# Single-residue changes in a minibinder against a DUF3168 domain-containing protein

The target was a DUF3168 domain-containing protein.

Target sequence: MEIINIKQLVADILSKQTDLNYCGTSYPDELTKFPAAIYHTAHKPHFIDSDKQELETDWTVSIDLFNDHGSLTELSNKLVNELVKLGFSYTSGDQNLAGVKRTALVFNAMVDNQRRMVFQN

Starting binder sequence: GIKLSKEEQEEISKRKDLQEYLKNEEYFEENRGEVMEKFKKGDEEAFEELKKMKKLRKEFYDFLDNNPEVEEYYYKVLRGGKDLKEKLNQ

The two are predicted to dock like this:
């Protein structure tokens, strides 16, 4: 049984954000398009059965938002709303890095791959 | 959303059959990490324990499938879960 592809789900959510001018899974050498999102996902088994099937998976989704002009609040709220609707919990942090605003979003959930359900930890 | 009234939720929470399954699930959550680590190292007792957990969890899932109102309560009220079926375009 394959695990549910939360990475693809996040990519789909981000691809629908028309106010993003850049979206990627790794930091480029130079970030020149704003607003931008850099994201990555991690997962680990929460429960494996005796046949080595991963029944439940712990997922972490990290999204860094950047803007050189204007606010990140509306974009951040949209993404939080989308992932909380899916059952994720989150934390948020803001920075100003030499005139570039950064919002770091970290989402967590346990995913039941058999029942196709998302649970907050 | 939740399709159960508060009265329905209270009645389901009192079911002895559900309470027994929930005790099994709590035991699994408390012990699965240690058992899974031992299983990865080839521990035969851990393998037998995972087989027992798998069998009991299957019985619980079959119970939920046969009792849709209990299934709604367990996943959405007790676990706070969200259904992904509509989001995945299956």
């Amino acid at each position: 049984m394959e695990i549910i592809n939360i990475k693809q789900l996040v990519a789909d959510i981000l691809s629908k954000q028309t106010d993003l001018n850049y979206c990627g899974t790794s930091y480029p050498d130079e970030l020149t398009k704003f607003p931008a999102a850099i994201y990555h996902t991690a997962h680990k088994p929460h429960f494996i059965d005796s046949d080595k099937q991963e029944l439940e998976t712990d997922w972490t989704v990290s999204i860094d938002l950047f803007n050189d002009h204007g606010s990140l609040t509306e974009l951040s709220n949209k993404l939080v709303n989308e992932l909380v609707k899916l059952g994720f919990s989150y934390t948020s942090g803001d920075q100003n890095l030499a005139g570039v605003k950064r919002t770091a979003l970290v989402f967590n959930a346990m995913v039941d791959n058999q029942r196709r359900m998302v649970f907050q930890n | 959303g939740i399709k159960l009234s508060k009265e329905e939720q209270e009645e389901i929470s009192k079911r002895k059959d559900l309470q027994e399954y929930l005790k099994n699930e709590e035991y699994f959550e408390e012990n699965r990490g240690e058992v899974m680590e031992k299983f990865k190292k080839g521990d035969e007792e851990a393998f037998e324990e995972l087989k027992k957990m798998k069998k009991l969890r299957k019985e619980f899932y079959d119970f939920l499938d046969n009792n849709p109102e209990v299934e709604e309560y367990y996943y959405k009220v007790l676990r706070g879960g969200k259904d992904l079926k509509e989001k995945l375009n299956q």

All structures and binding outcomes described here were computed, not measured.

## Phenylalanine 28 to isoleucine

In the starting design, the initial baseline, binder Phe28 in helix 2 had no persistent contact with the target. Calculations indicated that changing it to isoleucine favored complex formation, and this mutant became the baseline. Ile28 rested against target Phe47, suggesting that the smaller, branched side chain fitted better beside that ring. Hydrogen bonds also shifted at binder Glu29 and Tyr75.

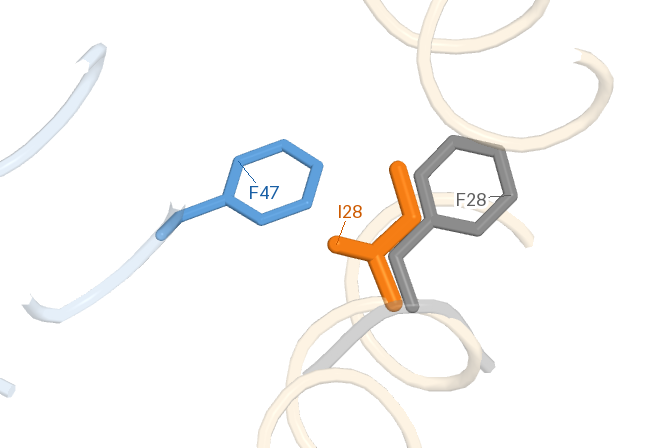
Phenylalanine 28 to isoleucine beside target Phe47, with the old side chain gray, the new one orange and target residues blue. These views use one predicted model apiece and draw its polar contacts as dashes; the discussion ignores those that don't recur across predictions.

## Leucine 50 to isoleucine

Binder Leu50, in helix 3, lay against target Ser50. According to the model, isoleucine here likely diminished binding greatly, and the baseline was kept. The mutant could not be placed reliably on the target, so its contacts offered no explanation.

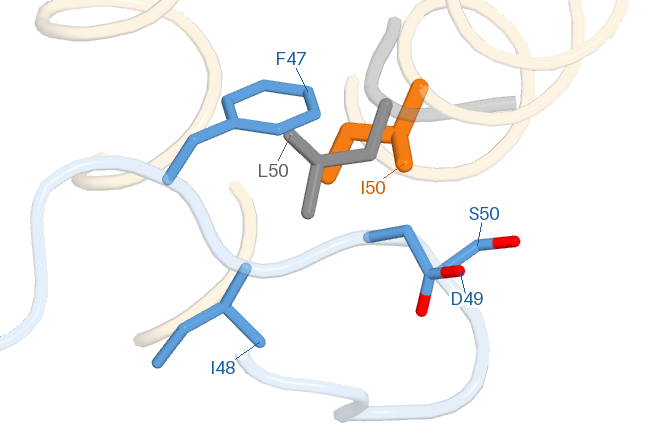
Leucine 50 to isoleucine, with target Phe47, Ile48, Asp49 and Ser50.

## Lysine 40 to leucine

Binder Lys40, in helix 2, made no lasting contact with the target. The change to leucine was a probable improvement in modelled binding and was carried forward. Leu40 only grazed target Ile48. A nonpolar neighbor may have suited that residue better than a charged one, although so light a contact was thin evidence.

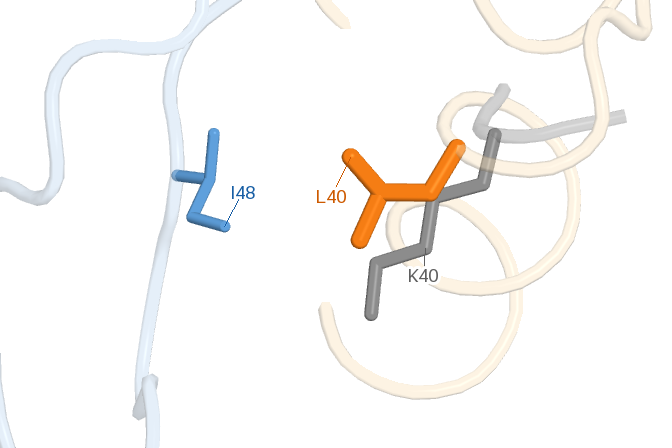
Lysine 40 to leucine, with target Ile48.

## Glutamate 29 to aspartate

Binder Glu29, in helix 2, hydrogen-bonded to target His46 while sitting near the like charge of target Glu56. The aspartate mutant underperformed the baseline in predicted binding and was set aside. Asp29 held no steady contact with the target. Being one methylene shorter, it probably could not reach His46.

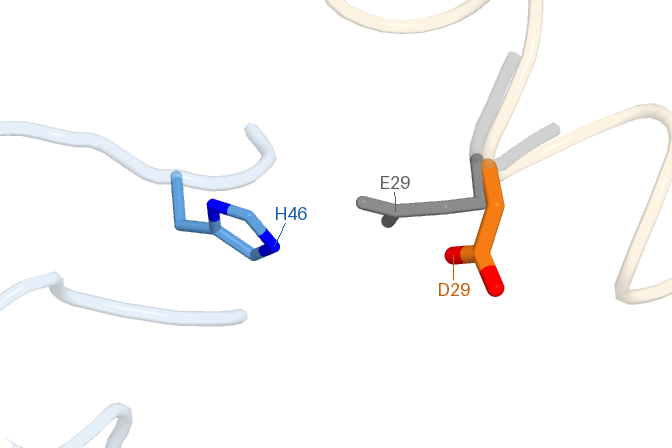
Glutamate 29 to aspartate, with target His46.

## Glutamate 29 to tyrosine

The same binder glutamate, the partner of target His46, was next changed to tyrosine. Following this change, the binder was predicted to bind far more weakly, so Glu29 stayed. Tyr29 merely brushed target Asn121. Both replacements had lost the His46 hydrogen bond, which apparently mattered more than any repulsion from target Glu56.

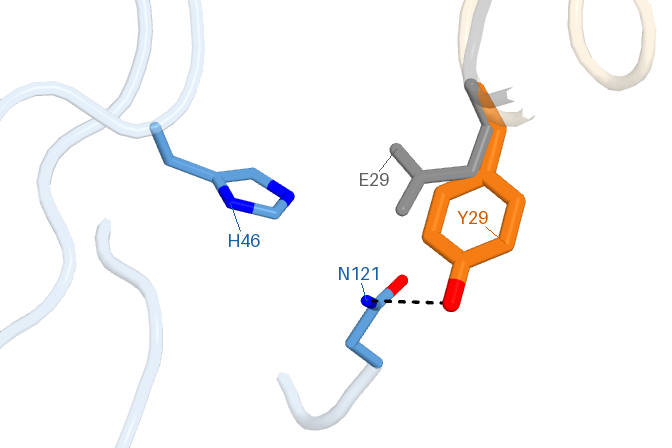
Glutamate 29 to tyrosine, with target His46 and Asn121.

## Arginine 57 to valine

Binder Arg57, in helix 3, lay against target Phe47 and formed a salt bridge with target Glu56. The change to valine amounted to a loss for predicted binding and was not kept. Val57 scarcely reached Phe47, and the salt bridge was gone. Arginine probably served twice here, covering the ring with its long side chain and pairing its charge with the acid.

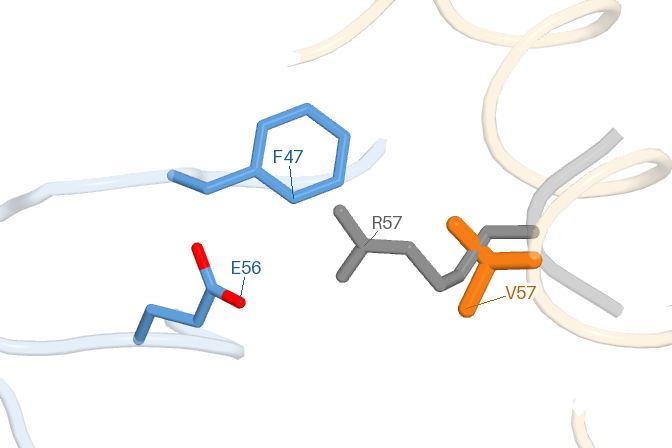
Arginine 57 to valine, with target Phe47 and Glu56.

## Arginine 32 to tyrosine

Binder Arg32, in helix 2, hydrogen-bonded to both the backbone and side chain of target His46 and packed against His46 and Phe47. Calculations indicated that tyrosine strongly disfavored complex formation, and the baseline stood. Tyr32 kept the packing but traded the His46 bonds for one to the backbone of target Ile48. Binder Met36 also lost contact with target His46 and Phe47, and binder Phe39 with target Ser50, so the rigid ring may have unsettled the fit of the helix.

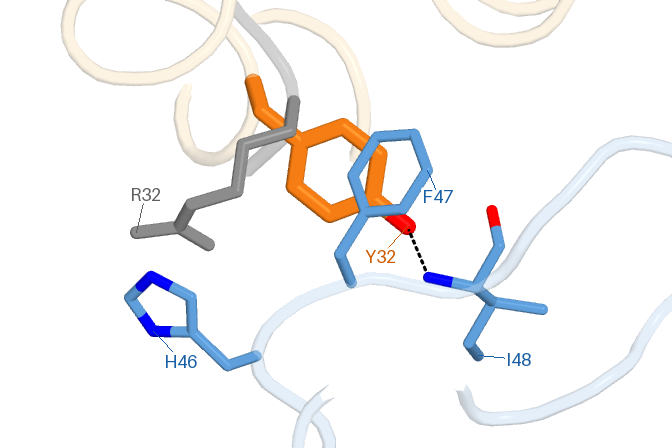
Arginine 32 to tyrosine, with target His46, Phe47 and Ile48.

## Lysine 82 to isoleucine

Binder Lys82, in a loop, touched target Leu86 and Gly87 and shared a backbone hydrogen bond with target Val118. The model suggested that isoleucine likely diminished binding, and this mutant was set aside. Ile82 made the same contacts as lysine, which left the decline unexplained.

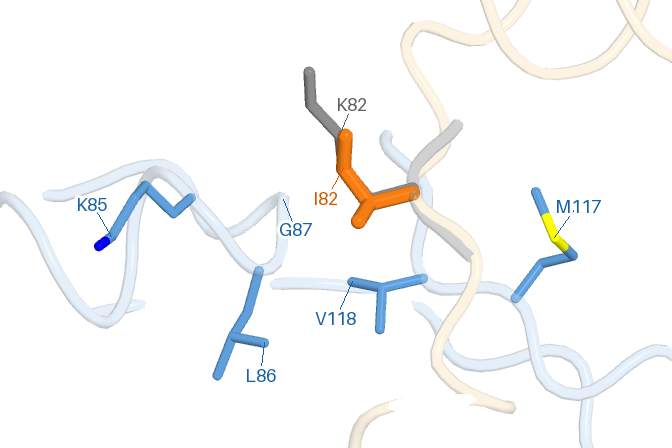
Lysine 82 to isoleucine, with target Lys85, Leu86, Gly87, Met117 and Val118.

## Leucine 50 to isoleucine, with Leu40 present

Binder Leu50, still against target Ser50, was changed to isoleucine again, now on the baseline carrying Leu40. The computed result was a probable impairment of binding, and leucine was retained. Ile50 touched target Asp49 and Ser50, but binder Arg57 came off target Phe47 and binder Asp83 off target Met117. Branching next to the backbone may have suited this helical position poorly in both mutants.

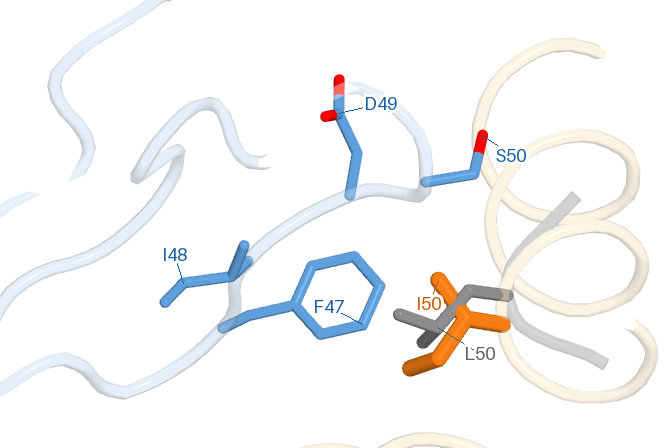
Leucine 50 to isoleucine, with target Phe47, Ile48, Asp49 and Ser50.

## Lysine 87 to alanine

Binder Lys87, in helix 5, leaned on target Leu86. The alanine mutant outperformed the baseline in predicted binding and replaced it. Ala87 made only glancing contact with target Leu9 and Leu86, so added packing did not explain the gain. Removing a long, charged side chain from beside these leucines may have helped, as may alanine's preference for helices.

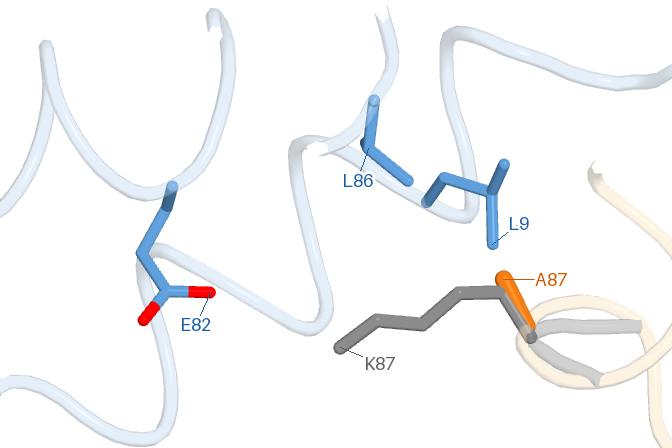
Lysine 87 to alanine, with target Leu9, Glu82 and Leu86.

## Lysine 54 to tryptophan

Binder Lys54, in helix 3, lay against target Asp49 and formed salt bridges with Asp49 and Asp51. After the change to tryptophan, the binder was expected to bind about as strongly as before, and the baseline was unchanged. Trp54 packed against target Asp49 and Leu55, while binder Phe39 and Leu40 gained contact with target Ile48. The new packing may have offset the loss of the salt bridges and other contacts.

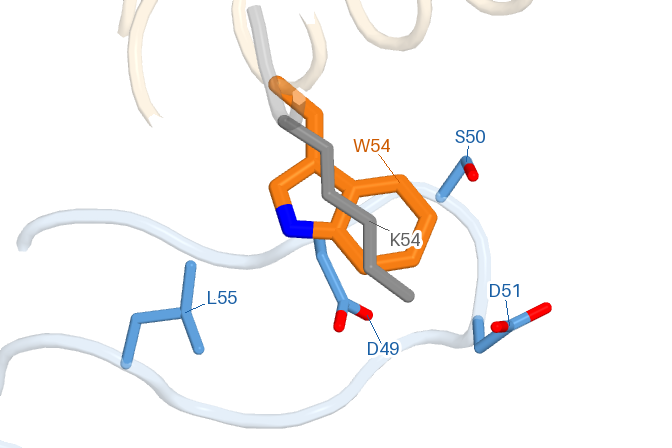
Lysine 54 to tryptophan, with target Asp49, Ser50, Asp51 and Leu55.

## Glutamate 71 to tryptophan

Binder Glu71, in helix 4, formed a salt bridge with target Arg115. Tryptophan appeared to make little difference to predicted binding and was not adopted. Trp71 only skimmed target Arg115 and Met117. The salt bridge may have been dispensable because binder Asp65 also paired with Arg115, or because new packing by helix 5 on target Leu9 and Leu86 compensated.

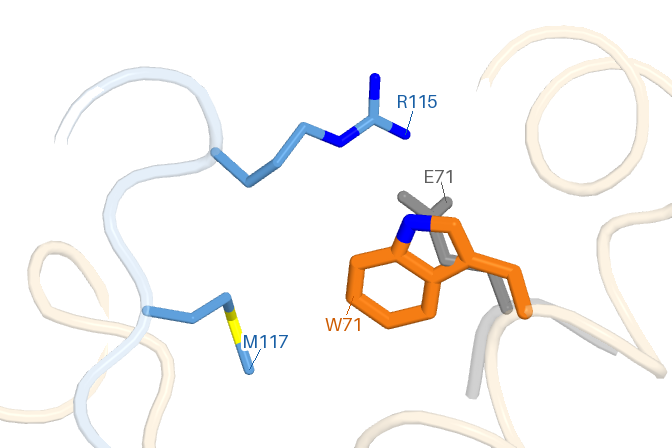
Glutamate 71 to tryptophan, with target Arg115 and Met117.

## Arginine 32 to glutamine

Binder Arg32, which bonded to target His46 and covered His46 and Phe47, was changed to glutamine. Calculations indicated that this disfavored complex formation, and arginine stayed. Gln32 preserved the His46 hydrogen bonds and added one to target Glu56, but it no longer packed against His46, and binder Ile28 lost contact with target Phe47. Together with the tyrosine mutant, this suggested that the site favored arginine's combination of reach, hydrogen bonding and perhaps charge.

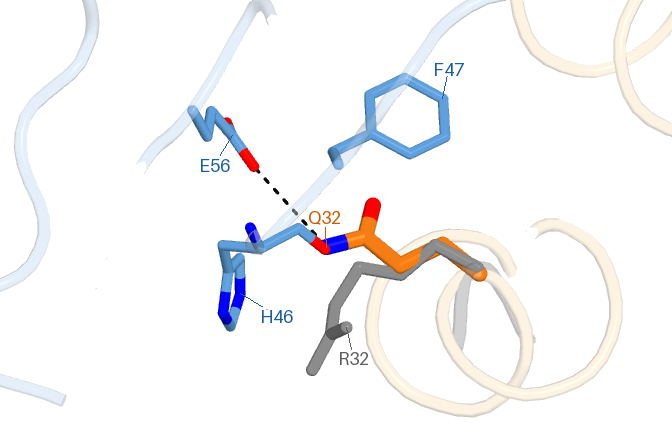
Arginine 32 to glutamine, with target His46, Phe47 and Glu56.

## Glycine 81 to valine

Binder Gly81, in a loop, lightly touched target Met117, Val118 and Phe119. By the model's account, valine likely diminished binding, so glycine was kept. Val81 packed against Met117 and Phe119, but binder Tyr75 lost its hold on target Arg115, and binder Asp83 its contact with Met117. The added bulk may have displaced these neighbors, or the loop may have needed glycine's flexibility.

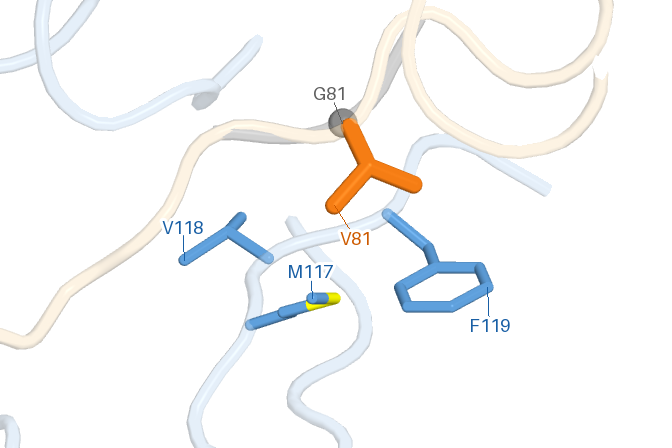
Glycine 81 to valine, with target Met117, Val118 and Phe119.

## Lysine 82 to isoleucine, with Ala87 present

Binder Lys82, still touching target Leu86 and Gly87 and backbone-bonded to Val118, was changed to isoleucine on the baseline carrying Ala87. The prediction was a probable improvement in binding, and the change was carried forward. Ile82 kept the same contacts, while binder Leu88 moved from target Ile4 and Arg116 to Leu86. This mutant differed from the earlier, unfavorable Ile82 mutant only at position 87, so alanine there may have let helix 5 settle differently around target Leu86.

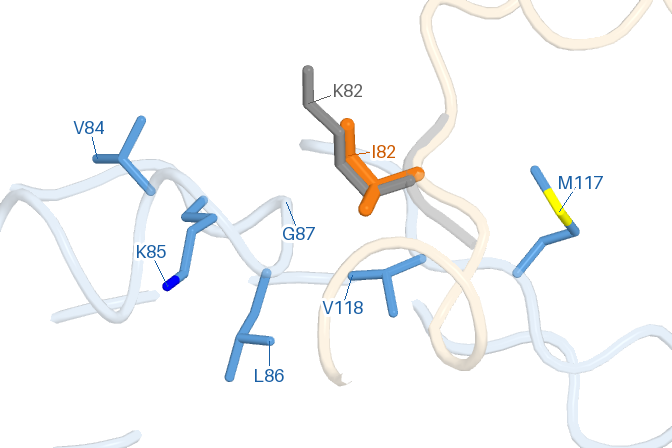
Lysine 82 to isoleucine, with target Val84, Lys85, Leu86, Gly87, Met117 and Val118.

## Methionine 36 to glutamine

Binder Met36, in helix 2, lay along target Pro45, His46, Phe47 and Ile48. The glutamine mutant roughly matched the baseline in predicted binding and was not taken up. Gln36 touched Phe47 and hydrogen-bonded to the backbone of His46 and Ile48. Polar bonds to this target strand seemed to make up for the lost nonpolar packing.

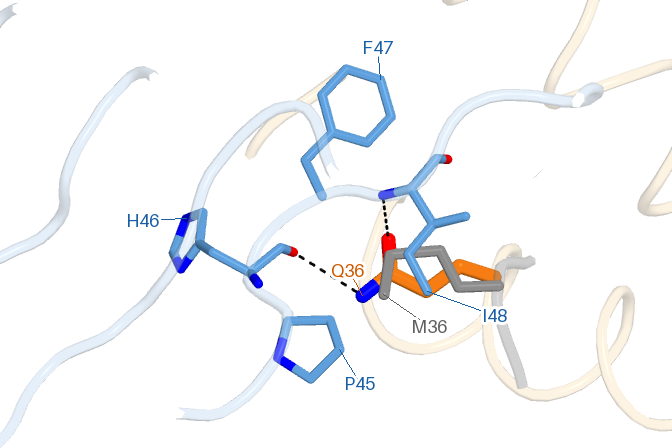
Methionine 36 to glutamine, with target Pro45, His46, Phe47 and Ile48.

## Methionine 36 to arginine

Binder Met36, spanning target Pro45 to Ile48, was also changed to arginine. This proved essentially neutral for modelled binding, and methionine remained. Arg36 hydrogen-bonded to the backbone of target His46 and lay against Ile48. Like glutamine, it appeared to exchange packing for polar contact at little net cost.

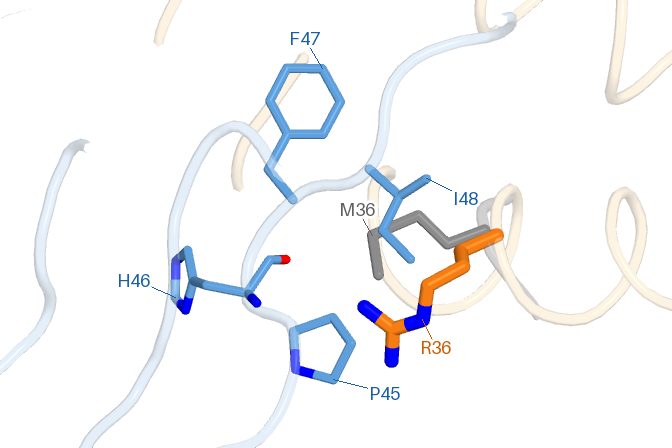
Methionine 36 to arginine, with target Pro45, His46, Phe47 and Ile48.

## The resulting design and the target's preferences

The best design carried phenylalanine 28 to isoleucine, lysine 40 to leucine, lysine 82 to isoleucine and lysine 87 to alanine. It ranked far above the start in predicted binding, and its interface was modelled with confidence.

Final binder sequence: GIKLSKEEQEEISKRKDLQEYLKNEEYIEENRGEVMEKFLKGDEEAFEELKKMKKLRKEFYDFLDNNPEVEEYYYKVLRGGIDLKEALNQ

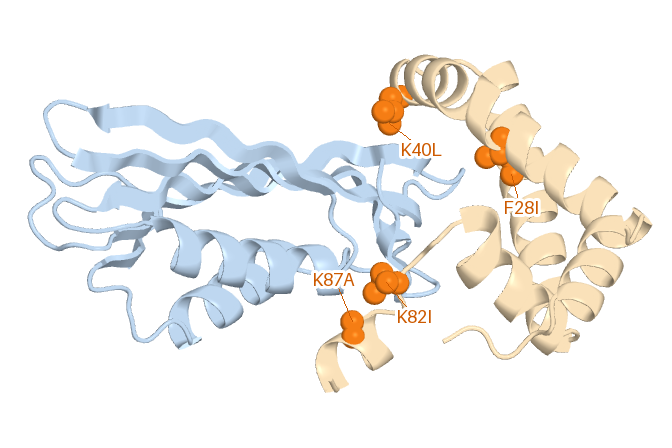
The whole final complex, with the target pale blue, the binder pale orange and the side chains that differ from the start as orange spheres.

Around target His46, Phe47 and Glu56, the predictions favored long, charged binder side chains: Glu29 and Arg32 to bond with His46, and Arg57 to cover Phe47 and pair with Glu56. Nearby they favored aliphatic residues, with binder Ile28 on target Phe47, Leu40 on target Ile48 and Leu50 on target Ser50. Binder position 36 accepted methionine, glutamine or arginine, all long and flexible, and the salt-bridging residues at 54 and 71 could each give way to tryptophan.

Near target Leu86 and Val118, the predictions favored a small alanine at binder position 87 and, only with it present, isoleucine at 82. Binder Ile82 and Leu84 made backbone hydrogen bonds to target Val118 and Arg116, respectively. Binder Tyr61, Asp65 and Tyr75 engaged the target between Asp112 and Phe119, but were never varied.

The predictions argued against aspartate or tyrosine at binder position 29, tyrosine or glutamine at 32, isoleucine at 50, and valine at 57 or 81. Several of these made new contacts of their own while neighboring residues lost theirs.